# Nanobody substitutions against the integron cassette protein Hfx-Cass5

Target, an Hfx-Cass5 domain-containing protein: MERDTIAELEIDATGKLHVVPSTRAFPCIYREAMEVHWDAARHSLHSPTPREWSYSRWFQQILSAAREQGCELKLAASTQWLNIDPGVKAEFLQVAGNGA

Starting binder, a 119-residue nanobody: EVQLVESGGGLVQPGGSLRLSCAASGRTDRIAGMGWFRQAPGQEREFVALIELSDGSTDYSDSAKGRFTISRDNAKNTVYLQMNSLKPEDTGVYFCAAVDVENYAFAYWGQGTQVTVSS

The target site combines a helical face (P86, G87, K89, A90, L93, Q94, A96, G97) with strand residue K74 and loop residues L75, A76 and A77. Numbering is sequential along each chain, with no antibody scheme, and residues belong to the binder unless marked as the target's. All structures and effects on binding here come from a computer model's assessment of the interface, and none is measured.

## L50Y

L50, in CDR2, grazes target K89 and L93. Does the L50Y variant outperform the starting design?

No, they are predicted to bind alike, so L50 stays. Y50 makes no steady contact, and E52 loses its salt bridge to target K89 at no evident cost.

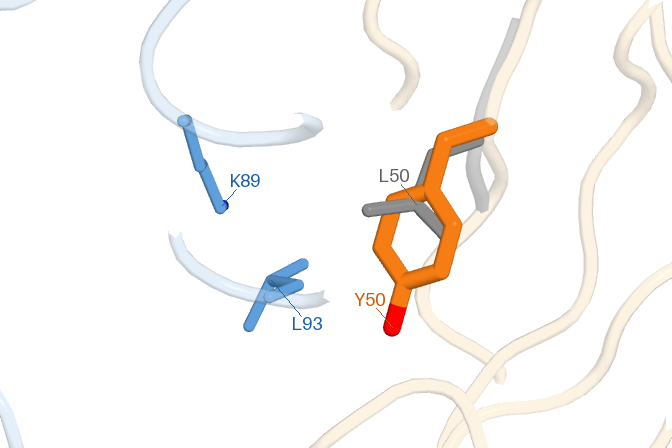
L50Y beside target K89 and L93, with the old side chain gray, the new one orange and target residues blue. Throughout, dashed lines are the polar contacts of just the one model drawn; some don't hold up in repeat predictions, and the text doesn't count them.

## D59F

D59, in CDR2, rests against target P86 and forms a salt bridge with target K89. Is D59F expected to keep, gain or lose binding?

It is likely to lose binding. F59 still meets target P86, and framework F47 picks up target G87, but this packing apparently cannot replace the charge pair.

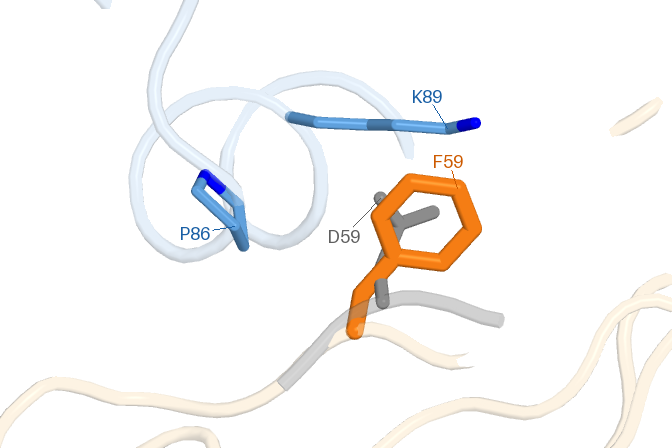
D59F with target P86 and K89.

## G33E

G33, in CDR1, has no stable contact with the target. Can G33E out-bind the running best?

Yes, it is predicted to, and it becomes the running best. E33 forms a salt bridge with target K89 while E52 gives up its own, suggesting that position 33 presents a carboxylate to this lysine more favorably.

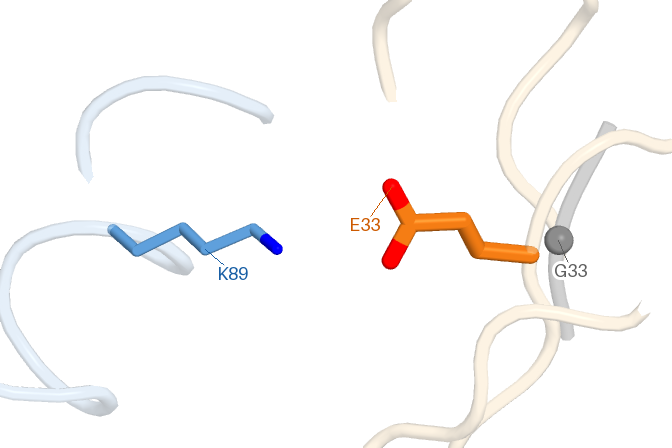
G33E with target K89.

## L50W/D59I/V99M/A105L

L50 and CDR3 residue V99 skim target L93, D59 engages target P86 and K89, and A105, also in CDR3, lies against target A96. Does this variant outperform the running best?

No, its predicted binding is far weaker. The pose shifts: W50 meets target L93, I59 target K89 and A90, and M99 target A76 and A77, while L105 makes a backbone hydrogen bond with target L75. Both salt bridges to target K89 disappear, which may outweigh the added hydrophobic contact.

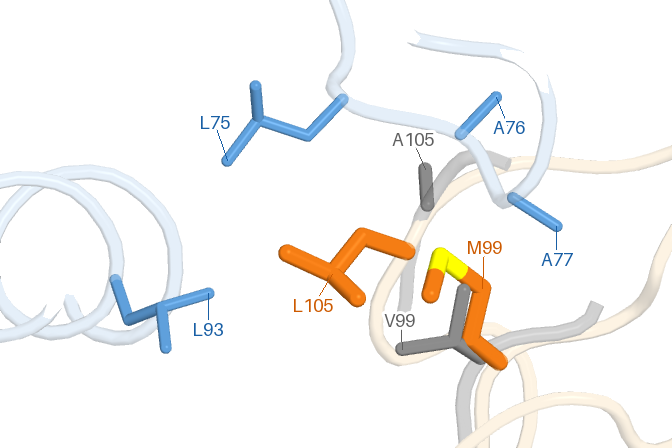
A105L and V99M with target L75, A76, A77 and L93, the old binder overlaid on the new pose.

## D29S/D55S/N103E/A105G

D29 and D55 make no steady contact, N103 in CDR3 brushes target K74 and L75, and A105 touches target A96. Should this variant keep, gain or lose binding?

It is likely to keep it, and the running best stands. E103 forms salt bridges with target R3 and K74, while G105 only grazes the helix. Gains and losses may cancel, or the new charge pairs may be worth little.

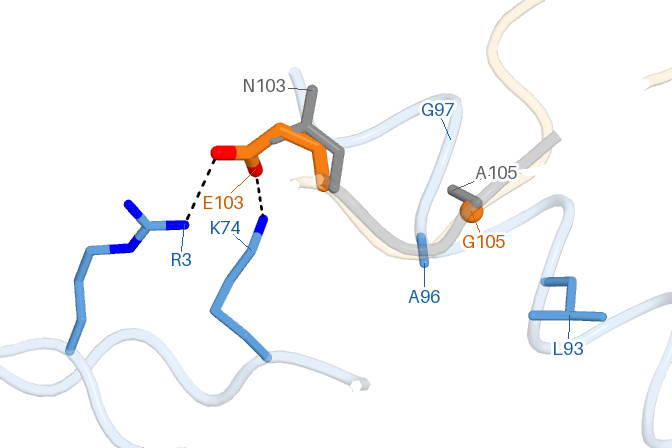
N103E and A105G with target R3, K74, L93, A96 and G97.

## D59N/V99Y/Y104V/F106L

D59 pairs with target K89, and V99 skims target L93. In CDR3, Y104 covers target L75, A76, A77 and L93, while F106 lies on target A90, L93 and Q94, with a backbone hydrogen bond to that leucine. Can this variant out-bind the running best?

No, it is predicted to fall far short, and the model cannot place it reliably. Losing two aromatic rings and a charge is a plausible cause, though no substitution can be singled out.

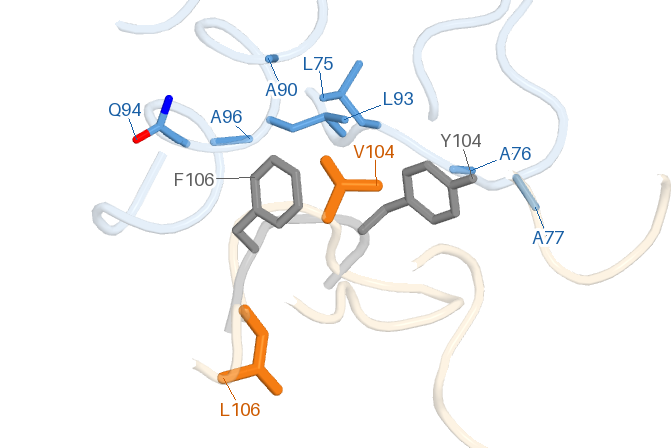
Y104V and F106L overlaid on the earlier pose, near target L75, A76, A77, A90, L93 and Q94.

## L50F/N103D/Y104F/A105F

L50 and N103 touch the target only lightly, Y104 spans the target's loop and L93, and A105 meets target A96. Does this variant outperform the running best?

No, it is predicted to underperform. F50 meets target K89, F104 keeps the tyrosine's contacts, F105 reaches target A96, G97 and A100, and D103 remains loosely engaged. D59 loses its salt bridge to target K89, which may contribute to the decline.

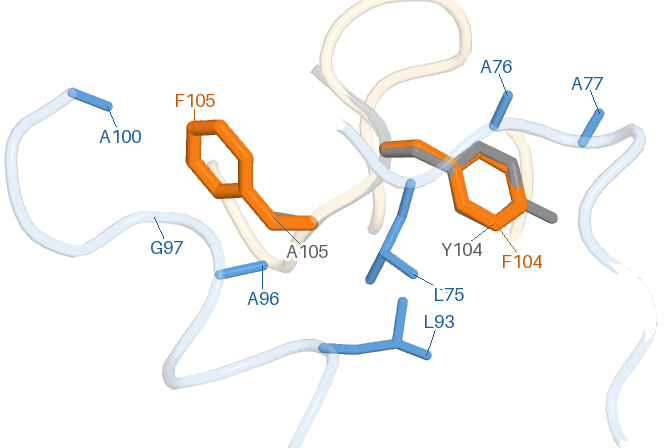
Y104F and A105F with target L75, A76, A77, L93, A96, G97 and A100.

## L50E/D59K/Y104V/A105I

L50 grazes target K89 and D59 pairs with it, while Y104 covers the target loop and A105 touches target A96. Is this variant expected to keep, gain or lose binding?

It is likely to lose heavily, and no dependable pose emerges. K59 could repel target K89, and V104 offers much less surface than tyrosine, but the effects cannot be separated.

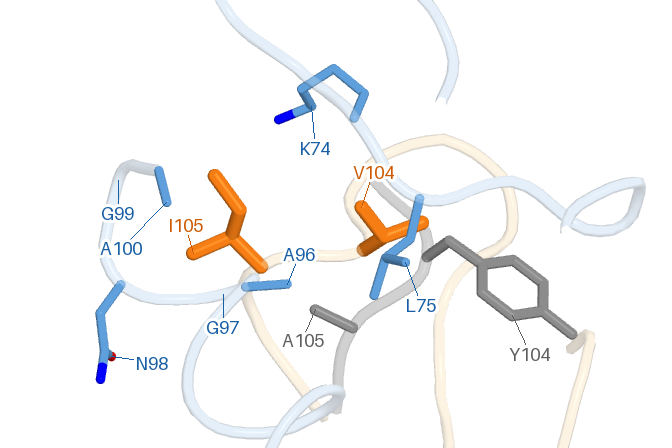
Y104V and A105I overlaid on the earlier pose, near target K74, L75, A96 and G97.

## E33D

E33 forms a salt bridge with target K89. Can E33D, with the same charge on a shorter side chain, out-bind the running best?

No, its predicted binding falls far short. D33 makes no steady contact, D59 also loses target K89, and framework W109 takes over from F106 at target Q94. Aspartate apparently lacks the reach this position needs.

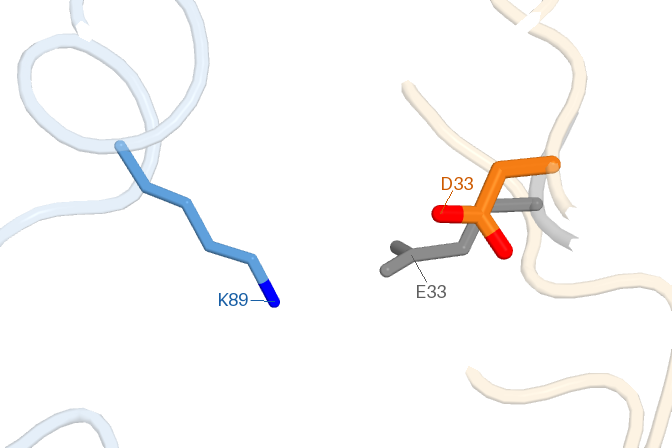
E33D with target K89.

## E33R/L50V/D59E/F106V

E33 and D59 pair with target K89, L50 brushes it, and F106 sits on target A90, L93 and Q94. Does this variant outperform the running best?

No, it is predicted to bind far less well, and its placement is uncertain. A positive arginine near target K89 and the loss of the F106 ring are both possible causes.

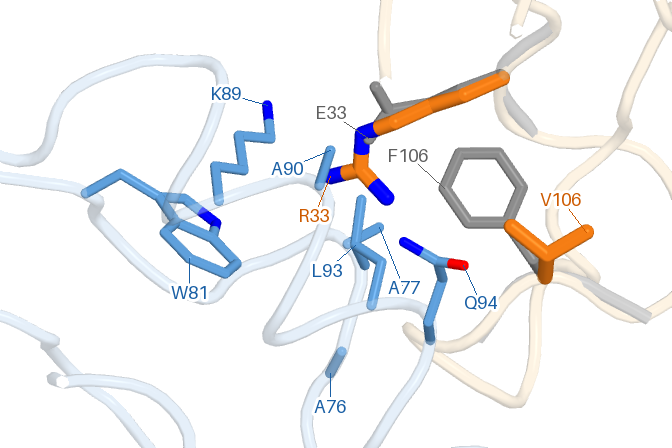
F106V and E33R overlaid on the earlier pose, near target W81, K89, A90, L93 and Q94.

## V101A/N103D/A105G/A107H

Within CDR3, V101 and A107 have no stable contacts, N103 brushes target K74 and L75, and A105 touches target A96. Should this variant keep, gain or lose binding?

It is likely to gain binding, and all four substitutions join G33E in the running best. D103 forms a salt bridge with target K74, H107 rests on target G97 and hydrogen-bonds to its backbone, and W109 meets target Q94. A101 makes no steady contact, and G105 only skims the helix. The new polar contacts probably help, but the credit belongs to the set.

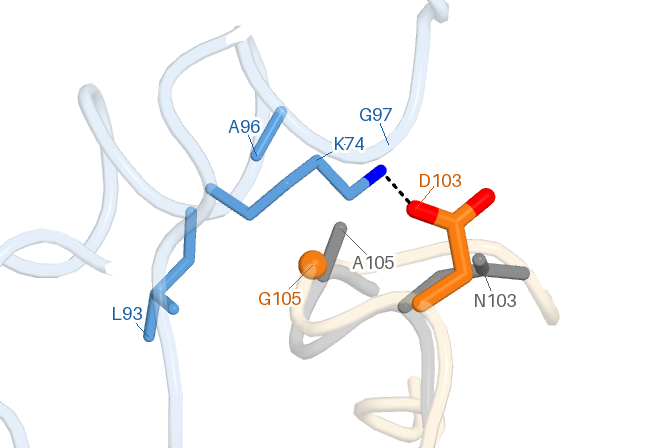
A105G and N103D with target K74, L93, A96 and G97.

## D55S

D55, in CDR2, has no lasting contact with the target. Can D55S out-bind the running best?

No, the prediction is a tie, so D55 stays. S55 is also away from the interface. Elsewhere, H107 trades its hydrogen bond for contact with target A100 and F106 leaves target A90, with little apparent net effect.

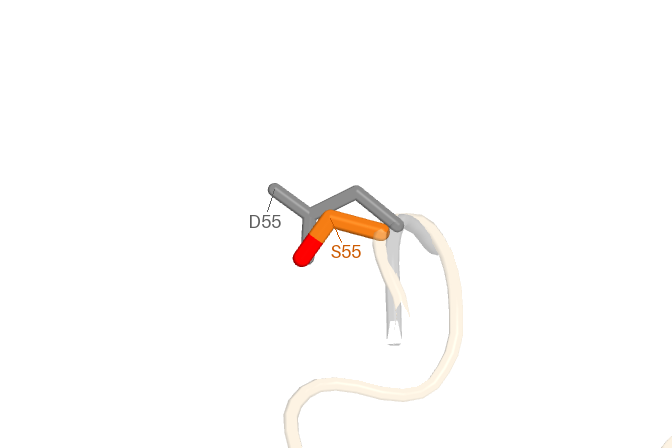
D55S, with no target residue near enough to draw.

## E33A/D103Y/Y104L/H107T

E33 and D103 pair with target K89 and K74 respectively, Y104 covers the target loop, and H107 bonds to target G97. Does this variant outperform the running best?

No, computed binding is far poorer, with no trustworthy pose. Removing both acids, the ring at 104 and the histidine together probably strips away too much of the interface.

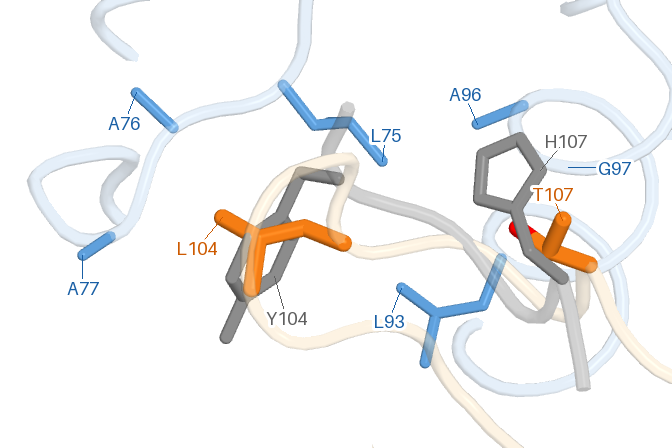
Y104L and H107T with target L75, A76, A77, L93, A96 and G97.

## L53I

L53, in CDR2, makes no steady target contact. Is L53I expected to keep, gain or lose binding?

It is likely to keep it, and L53 is retained. I53 does not engage the target either, so this conservative exchange probably has little to disturb.

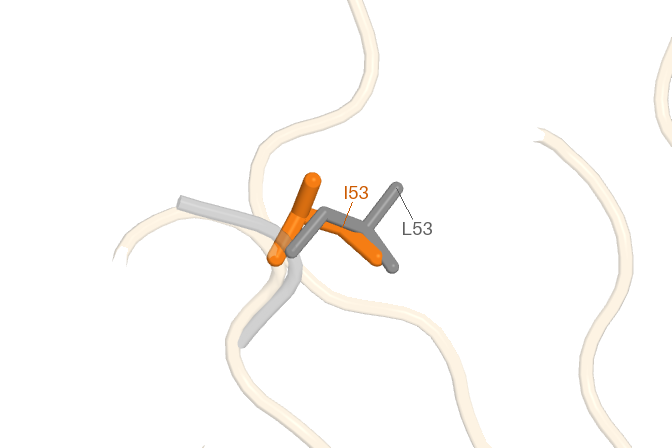
L53I, with no target residue near enough to draw.

## Y104P

Y104 lies against target L75, A76, A77 and L93. Can Y104P out-bind the running best?

No, it falls far short in the prediction. P104 retains target L75 and A76 but misses target A77 and L93. Proline seems too small to span loop and helix, and it may also constrain the CDR3 backbone.

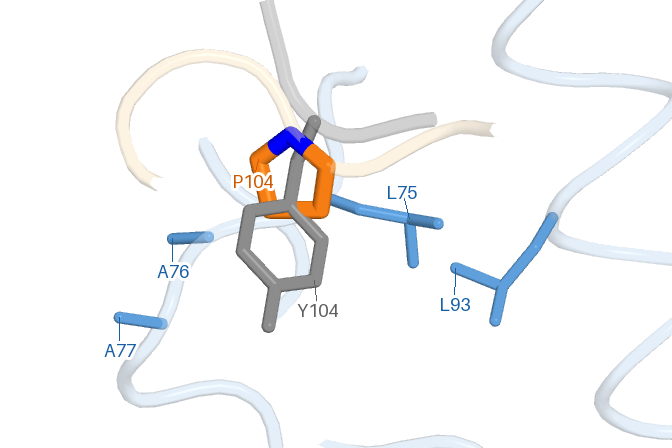
Y104P with target L75, A76, A77 and L93.

## G105Y

G105 lightly touches target L93, A96 and G97. Does G105Y outperform the running best?

No, their modelled binding is alike, so G105 stays. Y105 settles against target A96 and G97, but D103 loses target K74 and H107 loses target G97. The extra packing may just offset those losses.

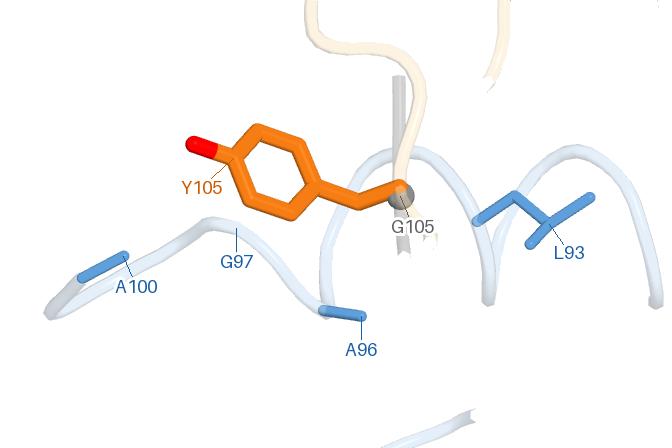
G105Y with target L93, A96, G97 and A100.

## Y104W

Y104 links target L75, A76 and A77 with target L93 on the helix. Should Y104W keep, gain or lose binding?

It is likely to lose binding. W104 holds the loop contacts, but both it and V99 lose their packing against target L93. The larger ring apparently fits less well, so aromatic character alone seems insufficient.

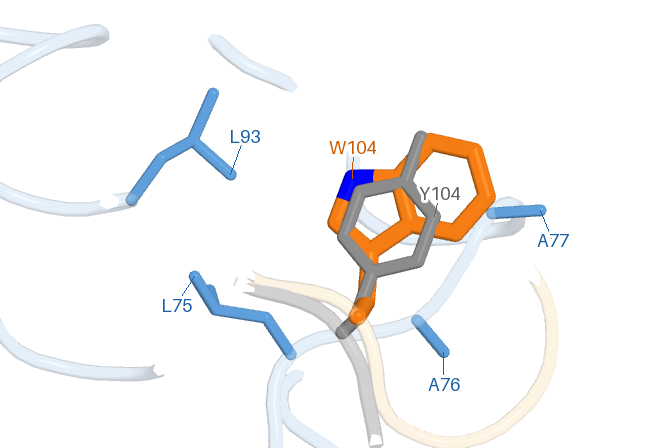
Y104W with target L75, A76, A77 and L93.

## E33G/A101E/G105A/H107A

E33 pairs with target K89, A101 has no steady contact, G105 skims the helix, and H107 bonds to target G97. Can this variant out-bind the running best?

No, it is predicted to fall far short. G33, E101 and A107 make no stable contacts, and F37, F47 and V99 lose packing along the target helix. A105 meets target A96 and E52 regains target K89, apparently too little to compensate.

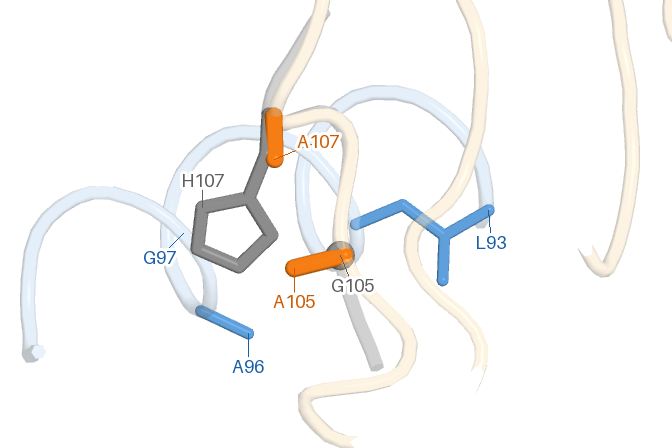
G105A and H107A with target L93, A96 and G97.

## G105V

G105 sits at the fringe of target L93, A96 and G97. Does G105V outperform the running best?

No, its predicted binding is far weaker. V105 presses on target L93 and A96, while V99 loses its packing, D103 its salt bridge and H107 its hydrogen bond. The larger tyrosine loses those polar contacts too and is tolerated, so neither those losses nor size alone explains the result. Valine's branching close to the backbone may crowd the area around target L93.

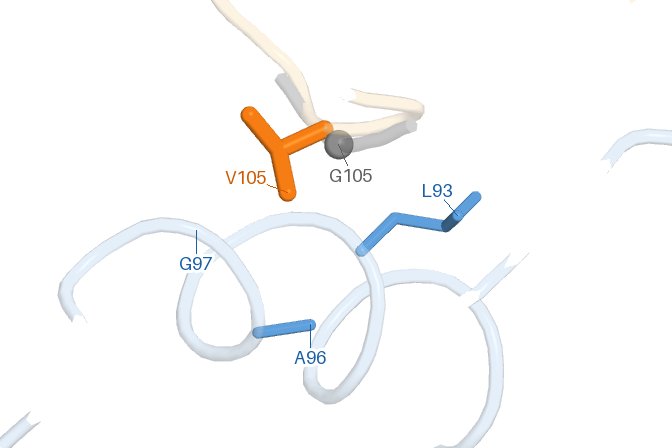
G105V with target L93, A96 and G97.

## What this target wants from a binder

The overall best design carries G33E/V101A/N103D/A105G/A107H. Its interface is modelled with confidence, and its predicted binding is far better than the starting design's.

Final sequence: EVQLVESGGGLVQPGGSLRLSCAASGRTDRIAEMGWFRQAPGQEREFVALIELSDGSTDYSDSAKGRFTISRDNAKNTVYLQMNSLKPEDTGVYFCAAVDAEDYGFHYWGQGTQVTVSS

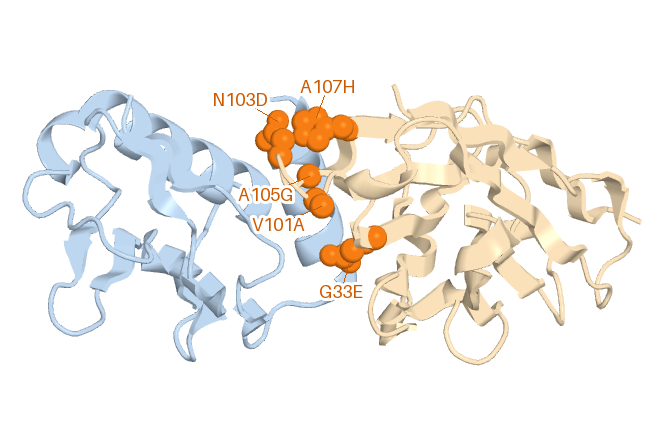
The final complex, with the target pale blue, the binder pale orange and side chains that differ from the start as orange spheres.

The predictions favor acidic side chains facing the target's lysines. The clearest case is glutamate at 33, which reaches target K89 where aspartate does not. Aspartate is preferred to phenylalanine at 59, although in the final model it retains only its contact with target P86. D103, paired with target K74, and H107, bonded to the backbone of target G97, are favored as part of a set with A101 and G105.

They also favor aromatic packing around target L93. Tyrosine at 104 spans the target's loop and helix better than proline or tryptophan. F106 and framework F37, F47 and W109 line the helix, though none is tested alone. The substitutions tried singly at 50, 53 and 55 make little predicted difference.

The predictions argue against shortening E33, removing or reversing the negative charges near target K89, replacing Y104, and putting valine at 105, where glycine and tyrosine both fit. Added hydrophobic bulk brings no predicted gain in any variant where a salt bridge is lost along with it.